# A nanobody against a bacterial DUF2203 domain-containing protein

The starting design was a nanobody lying across a largely helical, hydrophobic face of its target, a bacterial DUF2203 domain-containing protein. All structures and binding changes described here came from computation, and none was observed in an experiment.

Target sequence: MVIVVRDECRKVERVALDALNTAIAAKDSAYNERNQLIAFLARVLAGSGYTVGLGQHDPEDKEWEDDWRNIVYMELPSGQVSWHIHDSELDQFAWLPTYEKPWDGHDTPEKYRRLAKAGI

Starting nanobody: QVQLVESGGGLVQAGGSLRLSCAASGRTLSDYSTGWFRQAPGKEREFVAVVAARSGKTDYAHSVKGRFTISRDNAKNTVYLQMNSLKPEDTAVYYCAVLVIDSDDGLKLYWGQGTQVTVSS

Here is the predicted structure of the unmutated complex.
């Protein structure tokens, strides 16, 4: 679940706003660790000669918020893997080329199976 | 389950050199991709260098390419970062990281405690 801060949140009482900001900070810390892992993996794979790139979520699929439509794609011998990246985290991935291929339909269990089989 | 200990940091004048070491225990480093990150005060931790497990190929952040060299001594289970032509903007805490991939546990990064590098003008 993504917590979205909207313009209306500035009207929230100060106590409630402080609690919300604390929860957002804890969530942001967890995403920073996740994104460091993804960024490091991208460096390992790109440096090893695998295709790694930055693509976009299908605009016709409305499951994702506009600021979560960035996707880091990696092509392993075992298949494609991918992760959604928030707009605020894109600087870590600015070095990646554009990825032109579509998502191949893999889910999270398949992603980790492909990673384990790749021997990286 | 892997323990990483960085060493070799210190104070050095601009233009100087340092060699950082990351000694590992609990896992054989040559089986895993290993890299260096750094974090300056008030900034996010940033990638510096990596050596890939299987291929042994290396890659570097643009800001350090040509000045820094990552290498590995498998007999000592240690990865190194040779830092030459140091600049004040290289001042940071340097962290060793090991990437572990497990079909059961997913992806994990293991970090060392960090070693301080300070480059004076």
């Amino acid at each position: 679940m993504v917590i979205v801060v909207r313009d209306e949140c500035r009207k929230v009482e100060r106590v409630a706003l402080d609690a919300l900001n604390t929860a957002i900070a804890a969530k942001d810390s967890a995403y920073n660790e996740r994104n460091q892992l993804i960024a490091f993996l991208a460096r390992v794979l790109a440096g090893s000669g695998y295709t790694v790139g930055l693509g976009q979520h299908d605009p016709e699929d409305k499951e994702w918020e506009d600021d979560w439509r960035n996707i880091v794609y990696m092509e392993l011998p075992s298949g494609q893997v991918s992760w959604h990246i928030h707009d605020s985290e894109l600087d870590q991935f600015a070095w990646l080329p554009t990825y032109e291929k579509p998502w191949d339909g893999h889910d999270t269990p398949e992603k980790y199976r492909r990673l384990a089989k790749a021997g990286i | 389950q892997v323990q990483l200990v960085e060493s070799g940091g210190g104070l050095v004048q601009a233009g100087g050199s340092l060699r950082l070491s990351c000694a590992a225990s609990g896992r054989t480093l040559s089986d895993y991709s290993t890299g260096w990150f750094r974090q300056a005060p008030g900034k996010e931790r940033e990638f510096v260098a990596v050596v890939a497990a299987r291929s042994g190929k290396t890659d570097y952040a643009h800001s350090v390419k040509g000045r820094f060299t990552i290498s590995r001594d498998n007999a000592k289970n240690t990865v190194y970062l040779q830092m030459n032509s140091l600049k004040p903007e290289d001042t940071a805490v340097y962290y060793c990281a090991v990437l572990v991939i497990d079909s059961d546990d997913g992806l994990k990064l293991y970090w060392g405690q960090g070693t301080q590098v300070t480059v004076s003008s």

Residues are numbered sequentially along each chain, without an antibody numbering scheme.

The binder's Phe37, Phe47, Val50, Leu99 and Leu109 surrounded the target's Phe40. From CDR3, Ile101 and Leu107 reached a neighbouring patch that included the target's Tyr112, Leu115 and Ile120. In CDR2, Asp59 formed a salt bridge with the target's Arg43, and Ser55 hydrogen-bonded to its Ser48.

Each step made one or two swaps in the reference, meaning the best design up to that point.

## The hydrophobic centre and the CDR2 edge

The first step combined Ala52 to Phe with Leu99 to Gly, and the variant was predicted to be a far worse binder than the reference. The binder's Ala52 had only grazed the target's Val44 and Ser48, while Leu99 had rested against its Phe40 and Leu41. The variant could not be placed reliably. Glycine may have left a cavity and the ring may have crowded the edge, but the effects could not be separated.

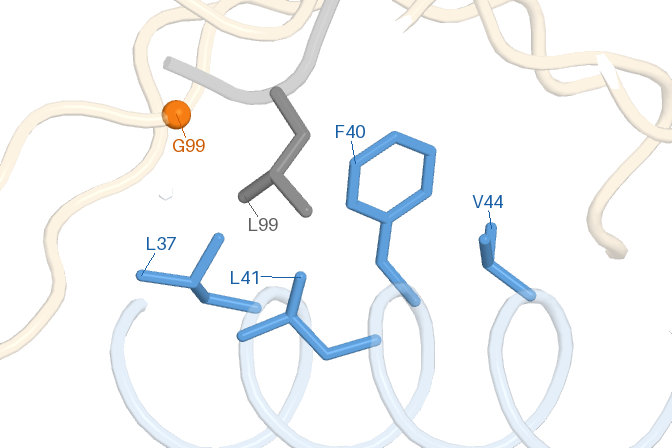
Leu99 to Gly beside the target's Leu37, Phe40, Leu41 and Val44, with the old side chain gray, the new one orange and target residues blue, as in all the close-ups. The close-ups each come from a single predicted structure, whose polar contacts are dashed; only those that persist from model to model count as bonds in the text.

Once Arg54 to Tyr and Ile101 to Met were made, the modelled grip was far looser. The binder's Arg54 had skimmed the target's Ala118 and Gly119, whereas Ile101 had nestled against its Leu115, Ala116 and Ile120. No dependable complex emerged. Flexible methionine may have fitted less well than branched isoleucine, though the tyrosine could also have been responsible.

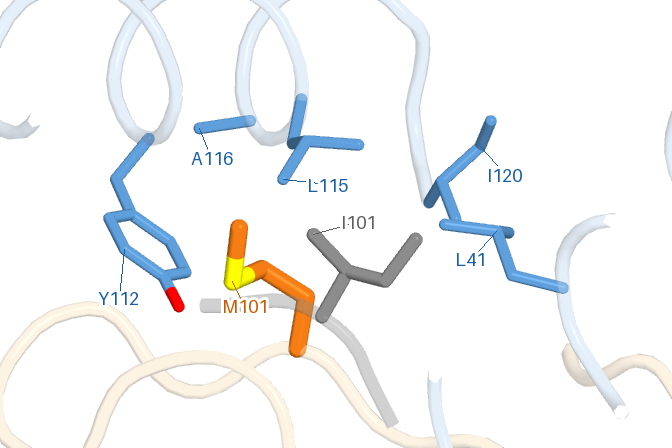
Ile101 to Met among the target's Leu41, Tyr112, Leu115, Ala116 and Ile120.

With Arg54 to His and Ser55 to Thr, the binder's predicted binding ranked alongside the reference, which stayed in place. His54 gained a hydrogen bond to the backbone of the target's Gly119, while Thr55 lost serine's bond to the target's Ser48. The binder's Leu107 also slipped off the target's Tyr112. Gains and losses plausibly cancelled.

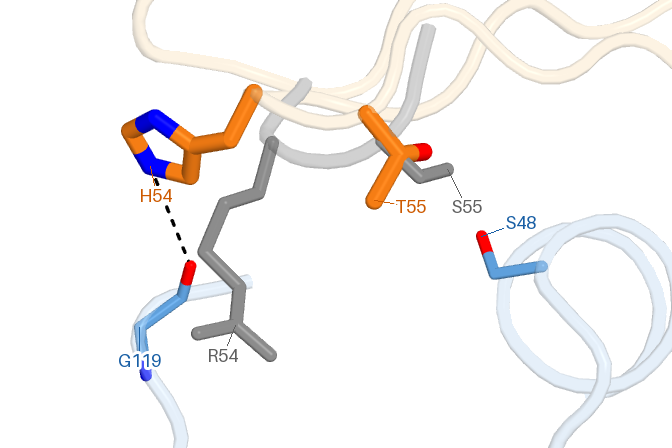
Arg54 to His and Ser55 to Thr near the target's Ser48 and Gly119, with the old binder laid onto the new pose.

A binder carrying Ser55 to Asn and Leu109 to Trp was expected to underperform the reference by a wide margin. These swaps replaced the hydrogen-bond partner of the target's Ser48 and a leucine lying against its Leu37 and Phe40. The resulting placement was too uncertain to read. Tryptophan's bulk beside the central contact was a reasonable suspect, although it was never tried alone.

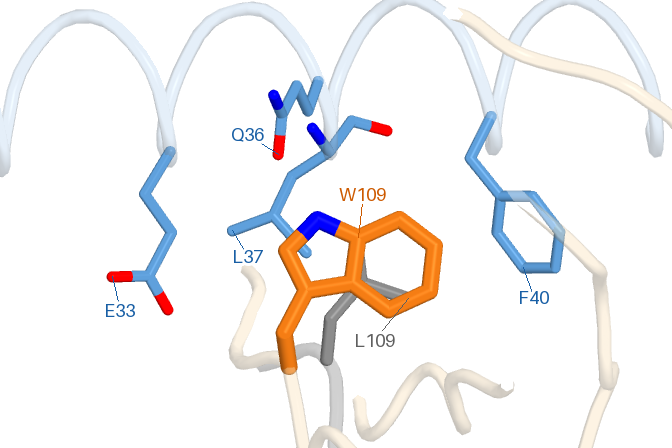
Leu109 to Trp beside the target's Glu33, Gln36, Leu37 and Phe40.

## The loop margins and the surroundings of the target's Phe40

Ser103 to Thr came out on par with the reference in the predictions and was not kept. Serine had brushed the target's Tyr112 and Ala116, and threonine brushed only Ala116, so the extra methyl group apparently found little to cover. Contacts from the binder's Phe47 to the target's Phe40, and from its Leu107 to the target's Tyr112, dropped away without evident cost.

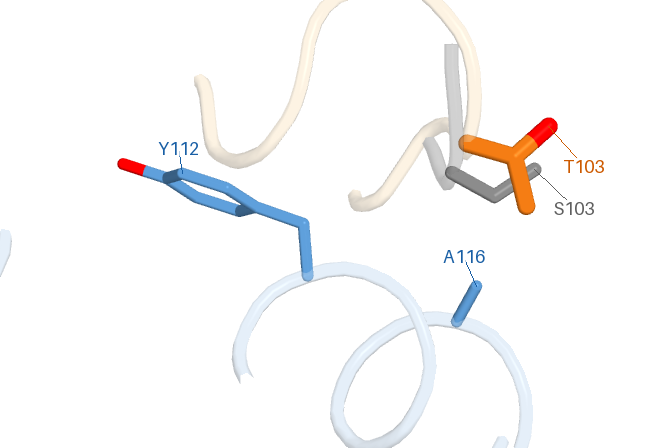
Ser103 to Thr near the target's Tyr112 and Ala116.

The variant with Gly35 to Leu and Arg54 to Ser was computed to be a far poorer binder. The binder's Gly35 had sat just within reach of the target's Phe40, and Arg54 at the fringe near its Ala118 and Gly119. No trustworthy arrangement was found. Arg54 had already been replaced once without net harm, so a leucine intruding on the space for Phe40 seemed the likelier cause.

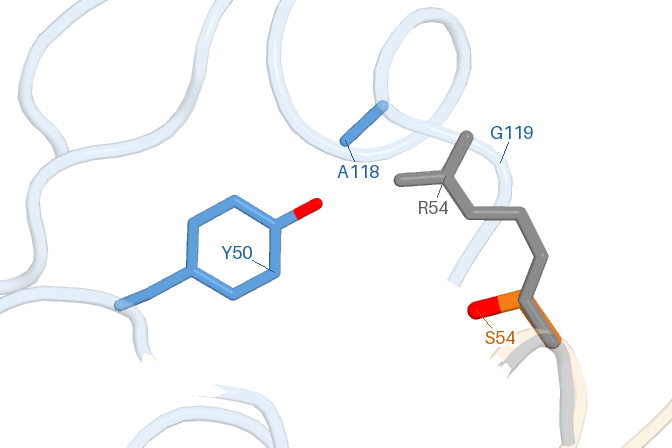
Arg54 to Ser near the target's Tyr50, Ala118 and Gly119, with the variant laid onto the earlier design's pose.

After Ser103 to Thr and Lys108 to Arg, the binder was predicted to grip about as tightly as the reference, and neither swap was retained. Thr103 again only grazed the target's Ala116, and Arg108, like lysine, hardly reached its Leu37. The binder's Leu107 again lost the target's Tyr112. Conservative changes at such marginal contacts seemed to matter little.

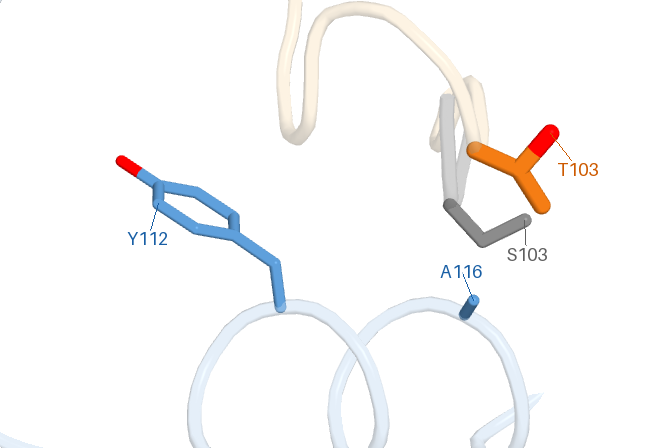
Ser103 to Thr beside the target's Tyr112 and Ala116.

Leu99 to Ala, on its own, ranked below the reference in predicted binding. The leucine had covered the target's Phe40 and Leu41, and without it the binder had no well-defined position. A methyl group presumably could not fill that hydrophobic space, which also fitted the earlier glycine result.

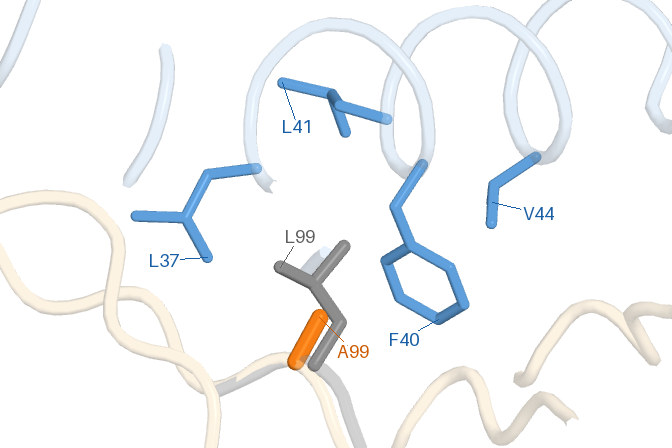
Leu99 to Ala facing the target's Leu37, Phe40, Leu41 and Val44.

## Around the target's Val44

With Ala52 to Ile and Ser103 to Thr included, the binder was expected to outbind the reference, and both swaps were carried forward. Where alanine had made glancing contact, Ile52 lay against the target's Val44 and Gly47. Thr103 had no persistent partner here and had been neutral alone, pointing to the isoleucine as the probable source of the gain.

Elsewhere, the binder's Phe37 picked up the target's Gln36, its Val50 lost the target's Arg43, and its Leu107 lost the target's Trp83 and Leu115.

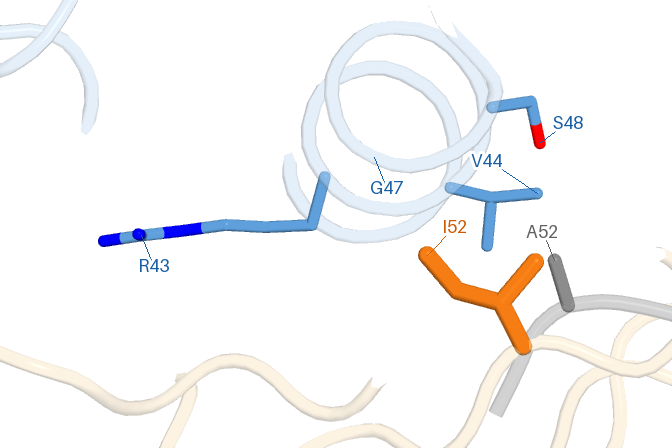
Ala52 to Ile beside the target's Arg43, Val44, Gly47 and Ser48.

Gly35 to Arg with Leu99 to Phe gave far looser predicted binding than the new reference. The binder's Gly35 had lightly touched the target's Phe40, and Leu99 had been in contact with its Phe40, Leu41 and Val44. The variant had no credible docking position. Both swaps added bulk at the centre, and arginine brought a charge to a nonpolar site, so either could have disrupted the fit.

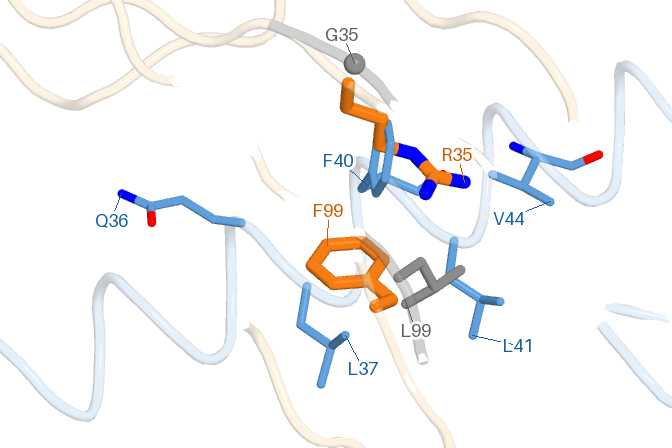
Leu99 to Phe and Gly35 to Arg near the target's Gln36, Leu37, Phe40, Leu41 and Val44, with the variant laid onto the earlier design's pose.

The variant with Ser33 to Asn and Ser55 to Gly was predicted to be a better binder and became the reference. Asn33 kept serine's contact with the target's Val44 and added a hydrogen bond to the backbone of its Ile120. Ser55 had by then only skimmed the target's Gly47, and Gly55 made no lasting contact. The new bond was an attractive explanation, although glycine's backbone freedom might also have helped.

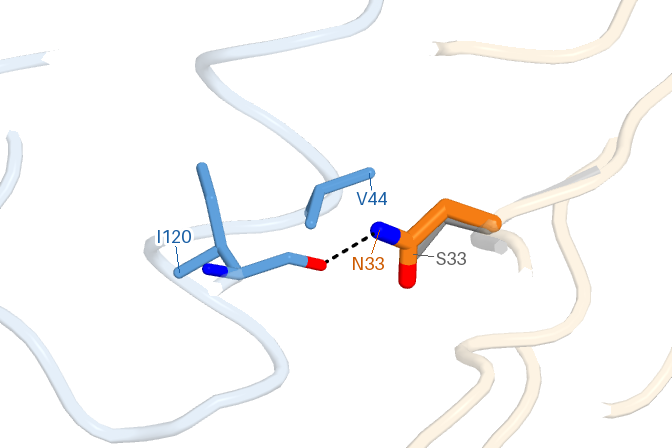
Ser33 to Asn beside the target's Val44 and Ile120.

Once Ile52 to Phe and Ile101 to Val were introduced, the computed grip was much weaker. The binder's Ile52 had covered the target's Val44 and Gly47, and Ile101 had leaned on its Ile120. The variant could not be positioned with confidence. Phe52 had now featured in two large losses, suggesting that the ring was too big, but each time another swap came with it. Here, the shorter valine may also have given up useful contact.

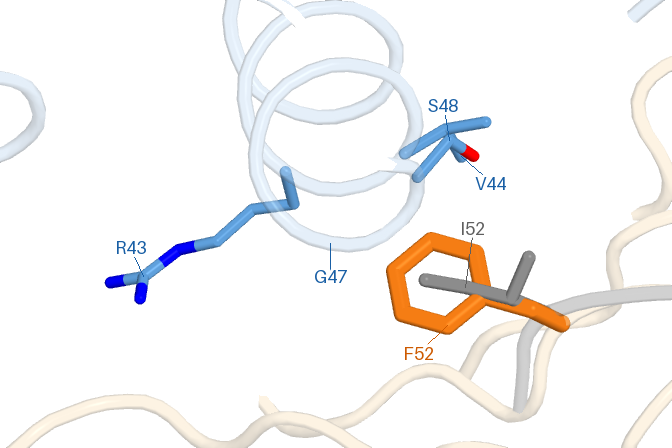
Ile52 to Phe near the target's Arg43, Val44, Gly47 and Ser48, with the variant laid onto the earlier design's pose.

## Between the target's helices

With Leu107 to Pro, the binder ranked far above the reference in predicted binding, and the proline was carried forward. In the outgoing reference, Leu107 had engaged only the target's Leu37. Pro107 settled against its Leu37, Leu41, Tyr112 and Leu115, and the binder's Ile101 regained the target's Leu115. The compact nonpolar ring appeared to suit this hollow, and its restricted backbone may have steadied CDR3.

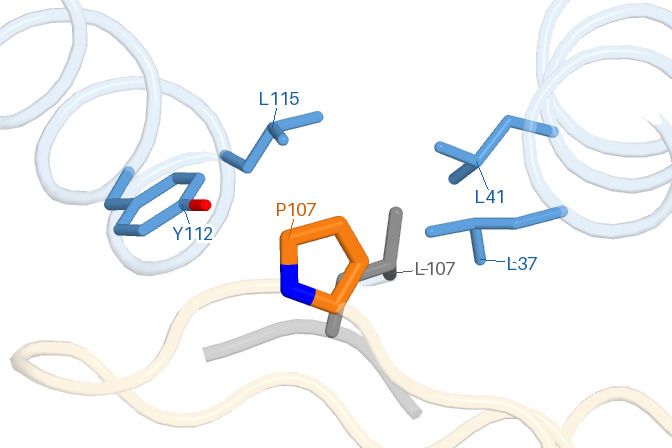
Leu107 to Pro among the target's Leu37, Leu41, Tyr112 and Leu115.

A binder with Leu99 to Tyr and Pro107 to Arg was expected to fall far short of the reference. Tyr99 kept the target's Phe40 and Leu41 and added its Leu37 and Ile120. Arg107 held on to the target's Leu115 but left the rest of the hollow, lying against its Ile120 and hydrogen-bonding to that residue's backbone.

The binder's Asn33 lost its own bond to Ile120 while gaining the target's Phe40. In the framework, Phe47 lost that same ring and Glu44 lost the target's Asn32. The larger side chains seemed to have made their new contacts at the expense of the existing fit.

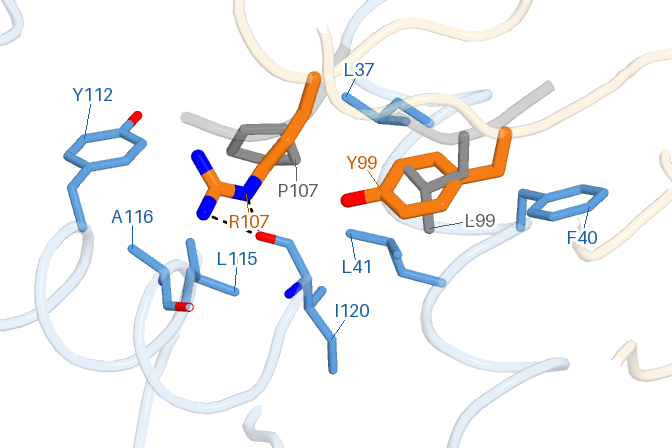
Pro107 to Arg and Leu99 to Tyr among the target's Leu37, Phe40, Leu41, Tyr112, Leu115, Ala116 and Ile120.

Asp105 to Leu with Pro107 to Ser gave looser modelled binding than the reference. Asp105 had only brushed the target's Tyr112, and Leu105 found no consistent partner. Ser107 kept the target's Leu37 but lost its Leu41, Tyr112 and Leu115. A small polar side chain probably filled the hollow poorly, though the leucine's share of the loss was unknown.

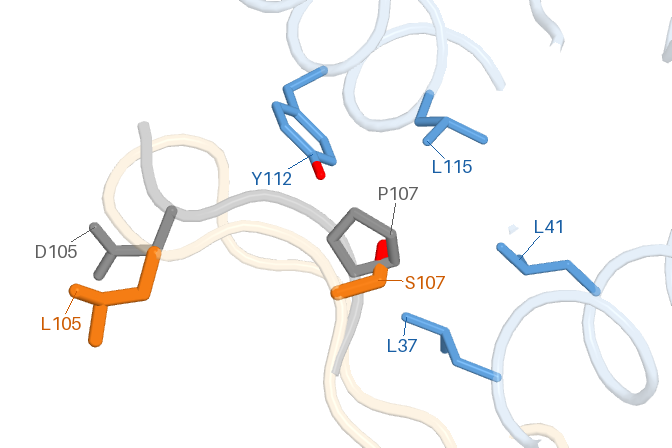
Pro107 to Ser and Asp105 to Leu near the target's Leu37, Leu41, Tyr112 and Leu115.

The Asn33 to Ile variant was predicted to be a far worse binder than the reference. Ile33 touched the target's Phe40, Val44 and Ile120, but its side chain could not make asparagine's hydrogen bond to the Ile120 backbone. The binder's Ile52 and Lys57 also lost the target's Gly47, and its Glu44 lost the target's Asn32. Added hydrophobic contact apparently did not compensate for the missing bond and the shifted fit.

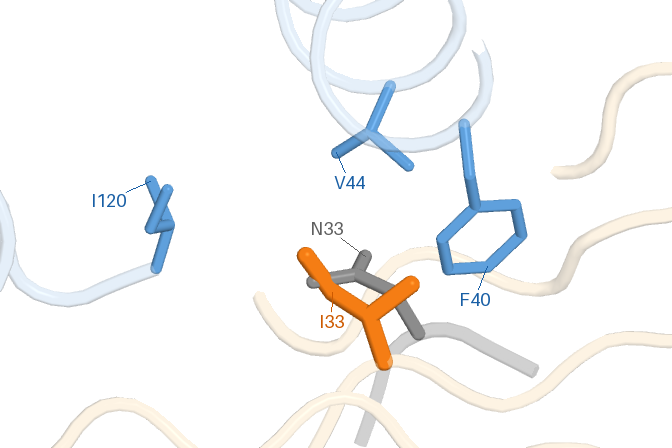
Asn33 to Ile beside the target's Phe40, Val44 and Ile120.

## The complex as a whole

The best design overall carried Ser33 to Asn, Ala52 to Ile, Ser55 to Gly, Ser103 to Thr and Leu107 to Pro. It was predicted to bind far better than the starting nanobody, with a confidently modelled interface.

Final nanobody: QVQLVESGGGLVQAGGSLRLSCAASGRTLSDYNTGWFRQAPGKEREFVAVVIARGGKTDYAHSVKGRFTISRDNAKNTVYLQMNSLKPEDTAVYYCAVLVIDTDDGPKLYWGQGTQVTVSS

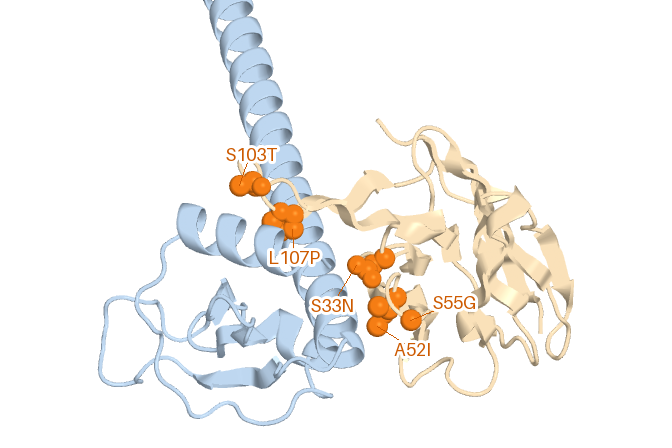
The whole final complex, with the target pale blue, the binder pale orange and the side chains that differ from the start as orange spheres.

## What the target wants from a binder

The predictions favored closely fitted hydrophobic side chains around the target's Phe40, supplied by the binder's Phe37, Phe47, Val50, Leu99 and Leu109. They favored proline at binder position 107, between the target's Leu37, Leu41, Tyr112 and Leu115. Isoleucine suited position 52, over the target's Val44 and Gly47, and position 101, against its Leu115, Ala116 and Ile120.

Among polar contacts, they favored asparagine at binder position 33, bonded to the target's Ile120 backbone. The salt bridge from the binder's Asp59 to the target's Arg43 was present at both start and finish but was never tested. Binder positions 54, 55, 103 and 108 tolerated some substitutions.

The clearest swaps to avoid were Leu99 to Ala and Asn33 to Ile, each of which weakened predicted binding alone. Paired swaps also argued, less directly, against bulky side chains at binder position 35, aromatic rings at 52, 99 and 109, and polar or charged replacements for Pro107.